Designing a minibinder for ribosomal protein bS6

The target is bS6, a small ribosomal subunit protein from Thermodesulfobacteriota, and the starting design is a helical minibinder of 63 residues. All structures and binding effects here are predictions, so experiments might show something different.

Target: MRRYETIYILRPTMSENEITAVIENTNTILGTEGGQMISLDKWGVRTLAYEIKKETLGYYVYCDYACDPDNVIEMERRFRIDDSVMKYMTVKLEESIDEEGIVSARGEYEAAAIAAAKRAAEASDQEEDLDEDDTLDDDDVEND

Starting design: MSKEKLEKLLEFMLEIMKERPSPAVYYFLAGPFLGVDPEEVKNNPELFEKAKEKMKEYLEKRQ

Predicted starting complex, target first:
Amino acid sequence: MRRYETIYILRPTMSENEITAVIENTNTILGTEGGQMISLDKWGVRTLAYEIKKETLGYYVYCDYACDPDNVIEMERRFRIDDSVMKYMTVKLEESIDEEGIVSARGEYEAAAIAAAKRAAEASDQEEDLDEDDTLDDDDVEND
Amino acid sequence: MSKEKLEKLLEFMLEIMKERPSPAVYYFLAGPFLGVDPEEVKNNPELFEKAKEKMKEYLEKRQ
Repeated sequence: MRRYETIYILRPTMSENEITAVIENTNTILGTEGGQMISLDKWGVRTLAYEIKKETLGYYVYCDYACDPDNVIEMERRFRIDDSVMKYMTVKLEESIDEEGIVSARGEYEAAAIAAAKRAAEASDQEEDLDEDDTLDDDDVEND
Repeated sequence: MSKEKLEKLLEFMLEIMKERPSPAVYYFLAGPFLGVDPEEVKNNPELFEKAKEKMKEYLEKRQ
């Protein structure tokens, strides 16, 4: 199997259910005949590098995976005919990856996620010192 | 592209690069700095290097 990464950008106005359906279908295609997901990240709505189909925002999905090249061809074929996919790009990361390499790559993403969560927690703690008292007036009592 | 939007894109890219380099992300972010489609950056190593230089210059000015 070869290792790839793909970014695809969905219309920013899609519902969570529509986004999930595209992601699940894509994962099914990539997983055909032993393909394996290494990492999938929903980066959410982000600024586009330039306007795409009159949109300046897009919902970014990132995936890193190992599969047969035919799976990539089918995935990209599906993207080309799917109006909800505004842009996509696949980059080959490795010509060959085995089970040990996949486990190692997954471990690297897990370590990065832990480090990112730790940094986010530290940043939140620094900001929390600013929140002291804001709850006394927002009790919209159910007086309707 | 506005300076605020470029800054948001760079913050996003730096977060990714801290954890793991992503060539695809880099291509998608290079367009504003060069005014070209990401596919052109992917297919042209000279544009890739120019994009890296412009991003580096922007980061230096940001600090």

The binder's first helix rests F12 and I16 on target W43, with K5 and L9 against target T47 and A49. In the following loop, R20 touches target Y109 and S22 hydrogen-bonds to target E5. The second helix lays A24, V25, Y27 and F28 across a hydrophobic patch on the target's strands, around I7, M89 and V91. Further along, binder D37 forms a salt bridge with target K87, and the third helix meets target Y50 and M89.

Each variant mutates the baseline, meaning the best binder so far.

1. Once I16V, R20Q, S22L and Y27W are in the sequence, predicted affinity is far lower. No reliable pose emerges. Leucine cannot make serine's side-chain hydrogen bond to target E5, and tryptophan may crowd target M89 and V91, but the four effects cannot be separated.

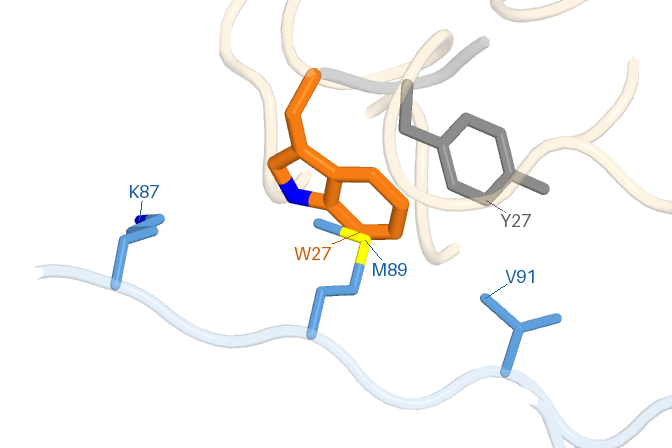
Y27W, overlaid on the earlier pose near target K87, M89 and V91, with the old side chain gray, the new one orange and target residues blue. Each close-up shows one of several predicted models, with close polar atoms joined by dashes; the discussion ignores those that don't recur across predictions.

2. S22V, F28E and V36W together appear highly detrimental to predicted binding. The binder's placement becomes uncertain. Glutamate brings a charge where F28 covered target I7, I9 and M89, which is probably costly, and valine lacks the hydroxyl that S22 offered target E5.

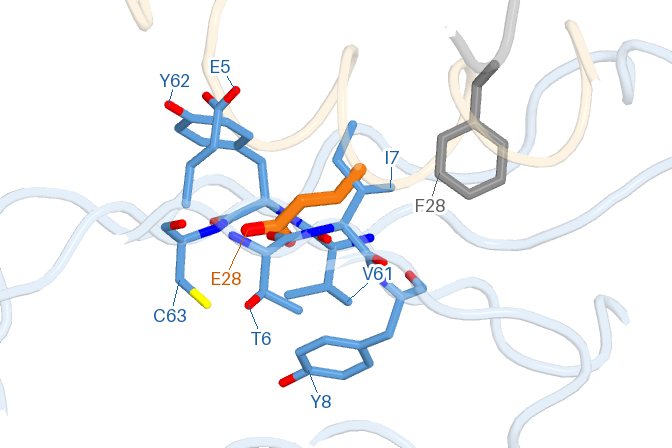
F28E, overlaid on the earlier pose, with target E5, I7 and Y62.

3. Here's the takeaway for K5H, S22R, P23H and P38R: modelled binding deteriorates sharply. The original residues met target T47, E5, L93 and Y50, respectively, and their replacements yield no convincing complex. Losing the small serine and two rigid prolines may disturb both contacts and backbone shape.

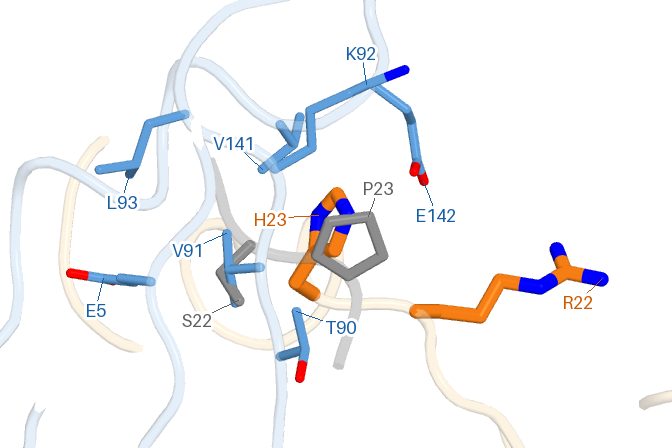
P23H and S22R with target E5, V91 and L93.

4. With A24I and P38A in place, expected affinity is about the same, and the baseline stays. In the second helix, I24 keeps the backbone hydrogen bond to target E5 and newly reaches target T6, Y62, M89 and V91. Binder A38 gives up proline's contact with target Y50, so a gain and a loss may be cancelling.

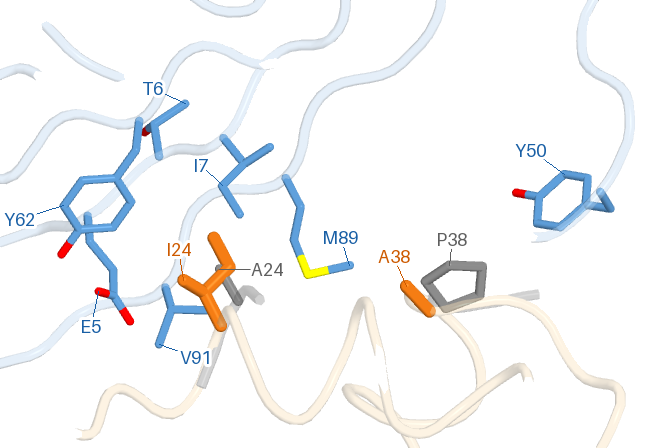
A24I and P38A with target I7, Y50, Y62 and M89.

5. S22R, P23L, Y27I and K42Y appear very harmful to computed binding. There is no dependable pose to inspect. Possible costs include the loss of serine's hydrogen bond to target E5 and of the aromatic ring that binder Y27 laid over target M89 and V91.

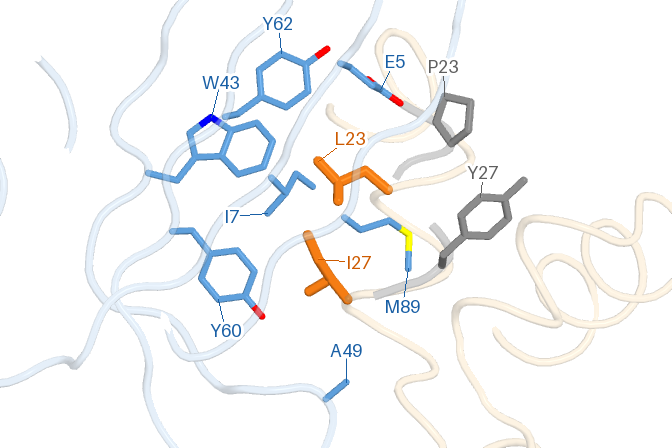
P23L and Y27I, overlaid on the earlier pose, with target E5, I7 and M89.

6. The takeaway for I16K, P23L, A24I and A51G: predicted binding improves greatly, making this the new baseline. Binder K16 still lies against target W43 and adds a salt bridge to target D41, a good match for lysine's greasy stem and charged tip. L23 meets target V91 where proline met L93, and I24 again spreads over the strand patch. Binder G51 has no lasting target contact. The salt bridge and fuller packing plausibly help, though no mutation is isolated.

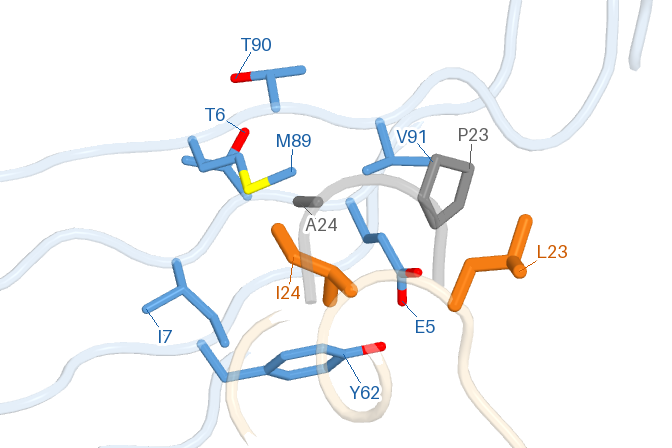
A24I and P23L with target I7, Y62, M89 and V91.

7. Once R20L and P38A are added, predicted affinity is much lower. The binder has no clear seat on the target. In the baseline, R20 hydrogen-bonds to target Y109 and P38 leans on target Y50 and K87. Disturbing both sites may be too much, but neither mutation can be blamed alone.

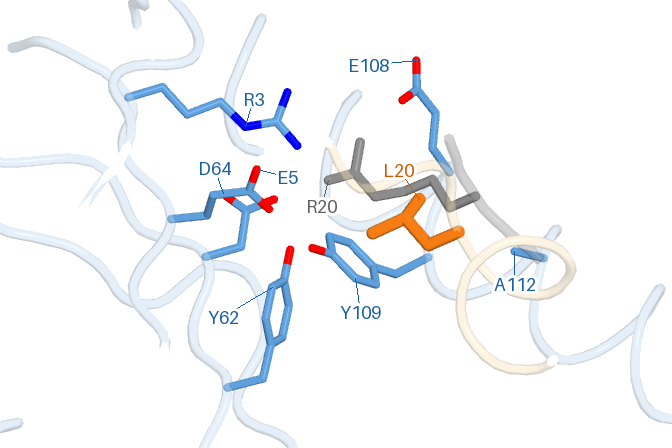
R20L with target R3, Y62 and Y109.

8. E19L and Y58W appear strongly detrimental to modelled binding. Late in the first helix, L19 settles against target Y109 and A112, where glutamate only grazed the surface, while binder W58 stays off the interface. Elsewhere, binder D37 loses its hydrogen bond to target Y50 and P38 leaves target K87. These mixed changes do not readily explain so large a drop.

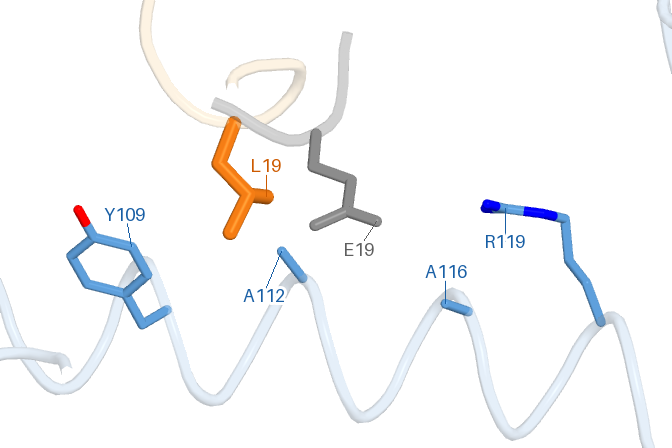
E19L with target Y109, A112 and R119.

9. For L9V and R20P, the takeaway is that computed binding deteriorates badly. Binder V9 keeps target T47 and A49 and adds L48, but P20 loses hold of target Y109. The pose shifts, breaking the salt bridge from binder K16 to target D41 and the hydrogen bond from binder D37 to target Y50. Proline's constrained backbone may be reshaping the loop.

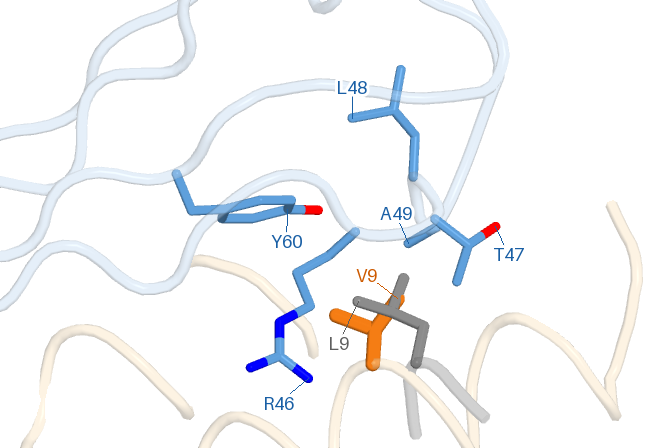
L9V with target T47, L48 and A49.

10. With F12W, F28W and D37Y in the sequence, expected affinity is far lower. Both tryptophans keep the old partners, and W28 adds target I9 and Y50. Binder Y37, however, merely rests on target Y50, giving up aspartate's hydrogen bond there and its salt bridge to target K87. Extra bulk seems a poor substitute for those polar links.

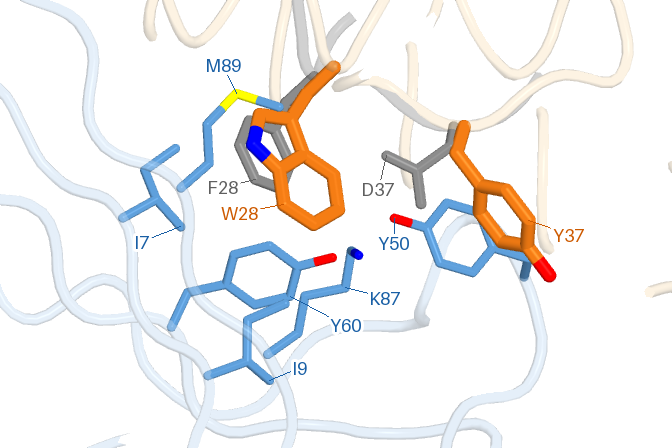
F28W and D37Y with target I9, Y50 and K87.

11. K5E, F12I, R20M and Y58H appear very damaging to predicted binding. No trustworthy arrangement is found. Isoleucine removes the ring that binder F12 set against target W43 and R46, one plausible cost, while the binder's partners for target T47 and Y109 also change.

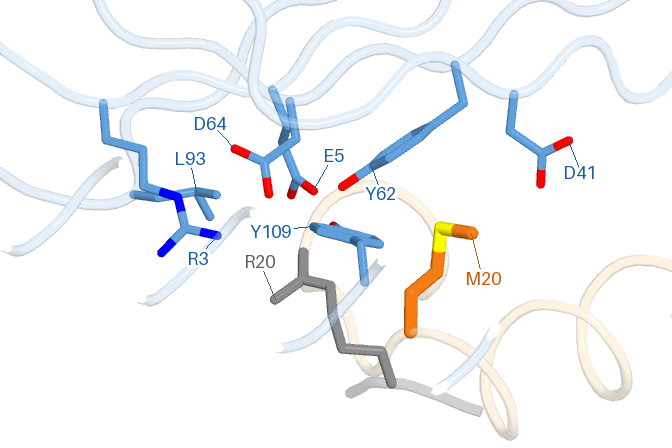
R20M with target R3, Y62 and Y109.

12. Here's the takeaway for K5Y, S22Q, F28V and Q63R: modelled binding falls steeply. The pose is unresolved. Valine is probably too short to span target I7, K87 and M89 as F28 does, and glutamine may be too long to copy serine's bond to target E5.

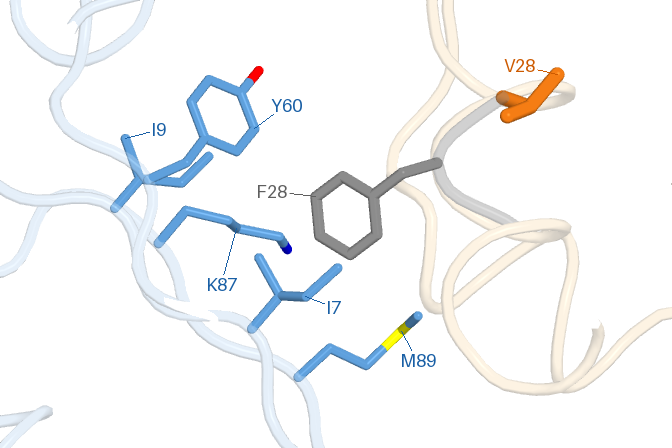
F28V with target I7, K87 and M89.

13. Once M1P, M13L and K42M are in, predicted affinity is higher, and all three join the baseline. Binder P1 and L13 keep most of the methionines' contacts, at target T47, A49 and W43. In the third helix, M42 gives up lysine's hydrogen bond to the backbone of target T90 but stays on target M89, now joined by binder P38 and E39. Closer nonpolar packing around that methionine may contribute.

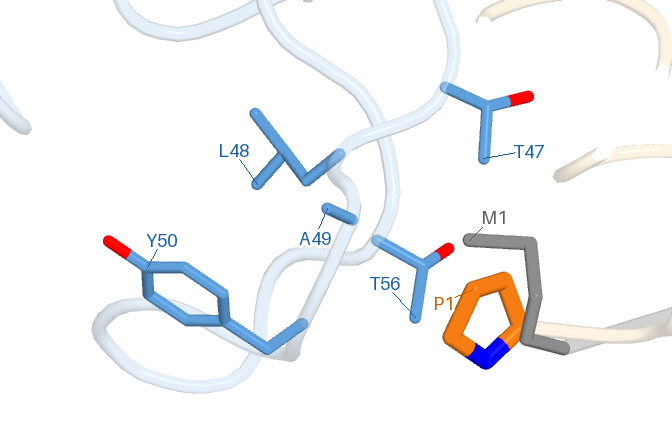
M1P with target T47, L48 and A49.

14. L9K, F12Y, V25E and D37E appear severely detrimental to computed binding. The complex has no well-defined geometry. Charges replace the nonpolar side chains of L9, on target T47 and A49, and V25, on target W43, and they may be costly to bury. The longer E37 could also misalign the links to target Y50 and K87.

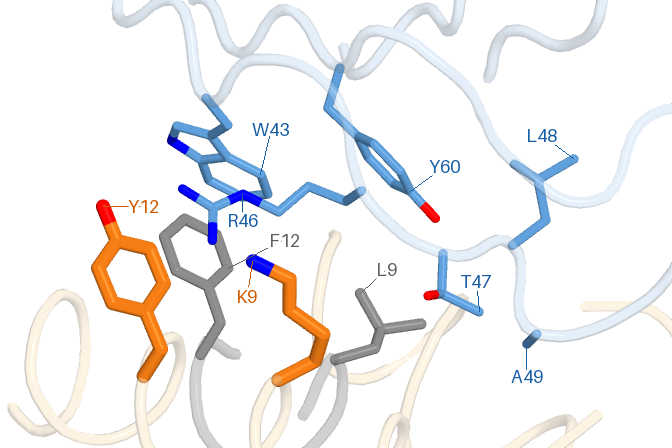
L9K and F12Y, overlaid on the earlier pose, with target W43, R46, T47 and A49.

15. The takeaway for L9T, K16F, L23A and M42V: predicted binding weakens greatly. No credible pose remains. Phenylalanine cannot form a salt bridge with target D41, and the other three mutations shrink side chains that covered target T47, V91 and M89, probably loosening the fit.

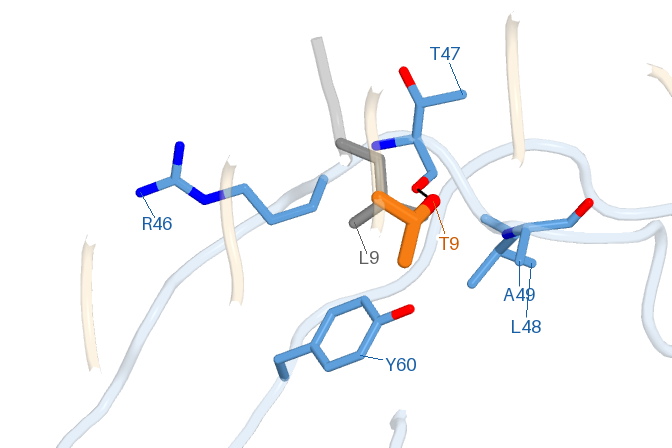
L9T with target T47, L48 and A49.

16. With I24K, D37F and E39F in place, expected affinity is much lower. The binder cannot be placed with confidence. Lysine would push a charge into the patch around target I7, M89 and V91, while F37 cannot pair with target K87 as aspartate does. Either could outweigh any benefit from F39 near target M89.

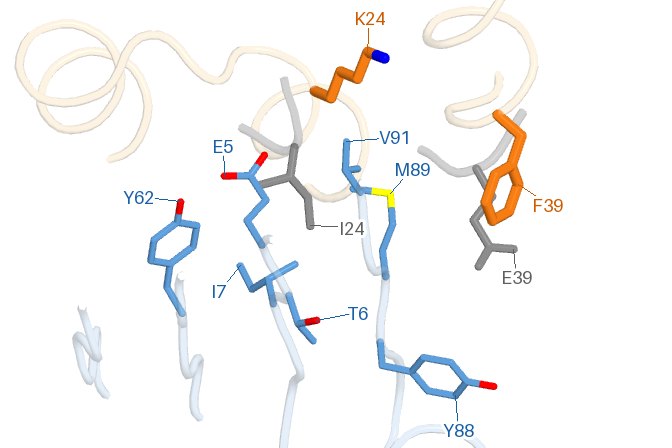
I24K and E39F with target I7, Y62, M89 and V91.

17. R20L and F33L appear beneficial to predicted binding, and both are carried forward. Binder L20 stays against target Y109 without arginine's hydrogen bonds to target Y62 and Y109, and L23 loses a backbone bond to target E5. Neither residue at binder position 33 steadily touches the target, so the contacts leave the gain unexplained. R20L also featured in variant 7, suggesting that its accompanying changes matter.

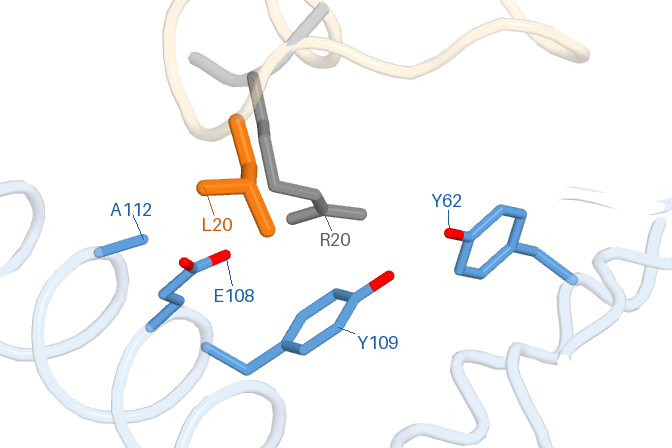
R20L with target Y62, E108 and Y109.

18. Here's the takeaway for F12Y and L20K: modelled binding holds roughly steady, and the baseline stays. Binder Y12 keeps a ring on target W43 and R46. K20 still touches target Y109 and gains a salt bridge to target E108, perhaps offset by repulsion from nearby target R3.

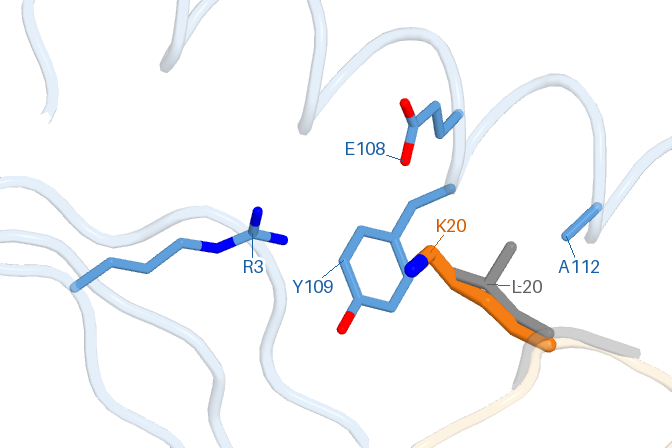
L20K with target R3, E108 and Y109.

19. Once L9G, L20I, F28W and D37L are in the sequence, predicted affinity is far lower. No reliable pose is found. Glycine removes a side chain that met target T47 and may destabilize the first helix, while L37 cannot make aspartate's polar links to target Y50 and K87.

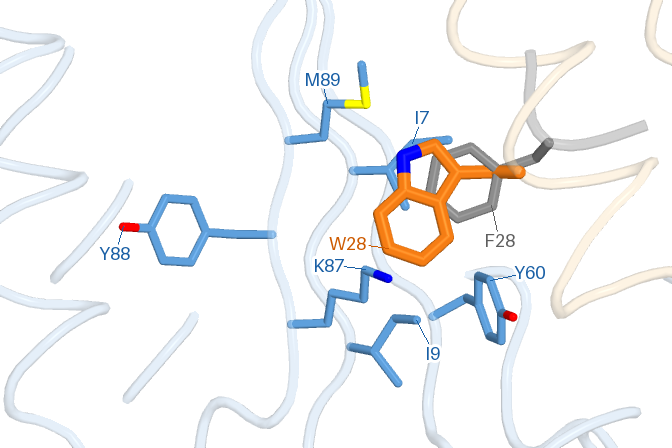
F28W with target I7, Y60, K87 and M89.

The best design overall is variant 17, which has a confidently modelled interface and is predicted to bind far better than the start. It carries M1P, M13L, I16K, R20L, P23L, A24I, F33L, K42M and A51G.

Final design: PSKEKLEKLLEFLLEKMKELPSLIVYYFLAGPLLGVDPEEVMNNPELFEKGKEKMKEYLEKRQ

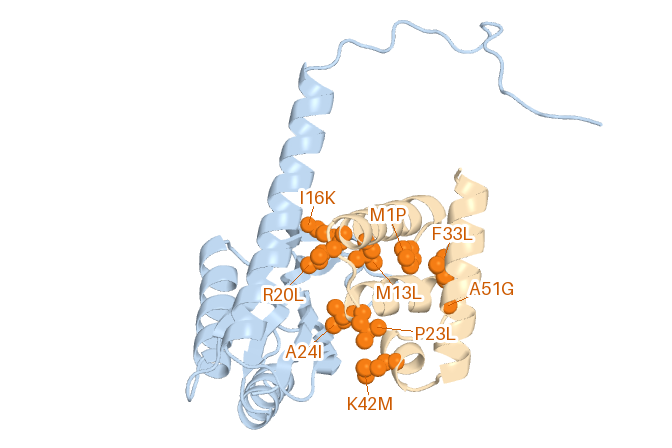
The final complex, with the target pale blue, the binder pale orange and side chains that differ from the start as orange spheres.

What does this target want from a binder? The predictions favor nonpolar cover for target I7, M89 and V91, supplied by binder L23, I24, Y27, F28 and M42. Around target W43, they favor an aromatic ring at binder position 12, either phenylalanine or tyrosine, with nonpolar L13 and V25 alongside and L9 on target T47. Binder position 20 can meet target Y109 with leucine, lysine or arginine, depending on context.

Around that core, the favored designs keep three polar links: binder K16 to target D41, binder S22 to target E5, and binder D37 to target Y50 and K87. Every variant replacing S22, F28 or D37 fares far worse in the predictions, though always alongside other mutations. With that caveat, the results argue against cutting those links, putting charges at binder positions 9, 24, 25 or 28, placing proline at 20, or adding bulk simply to touch more of the target.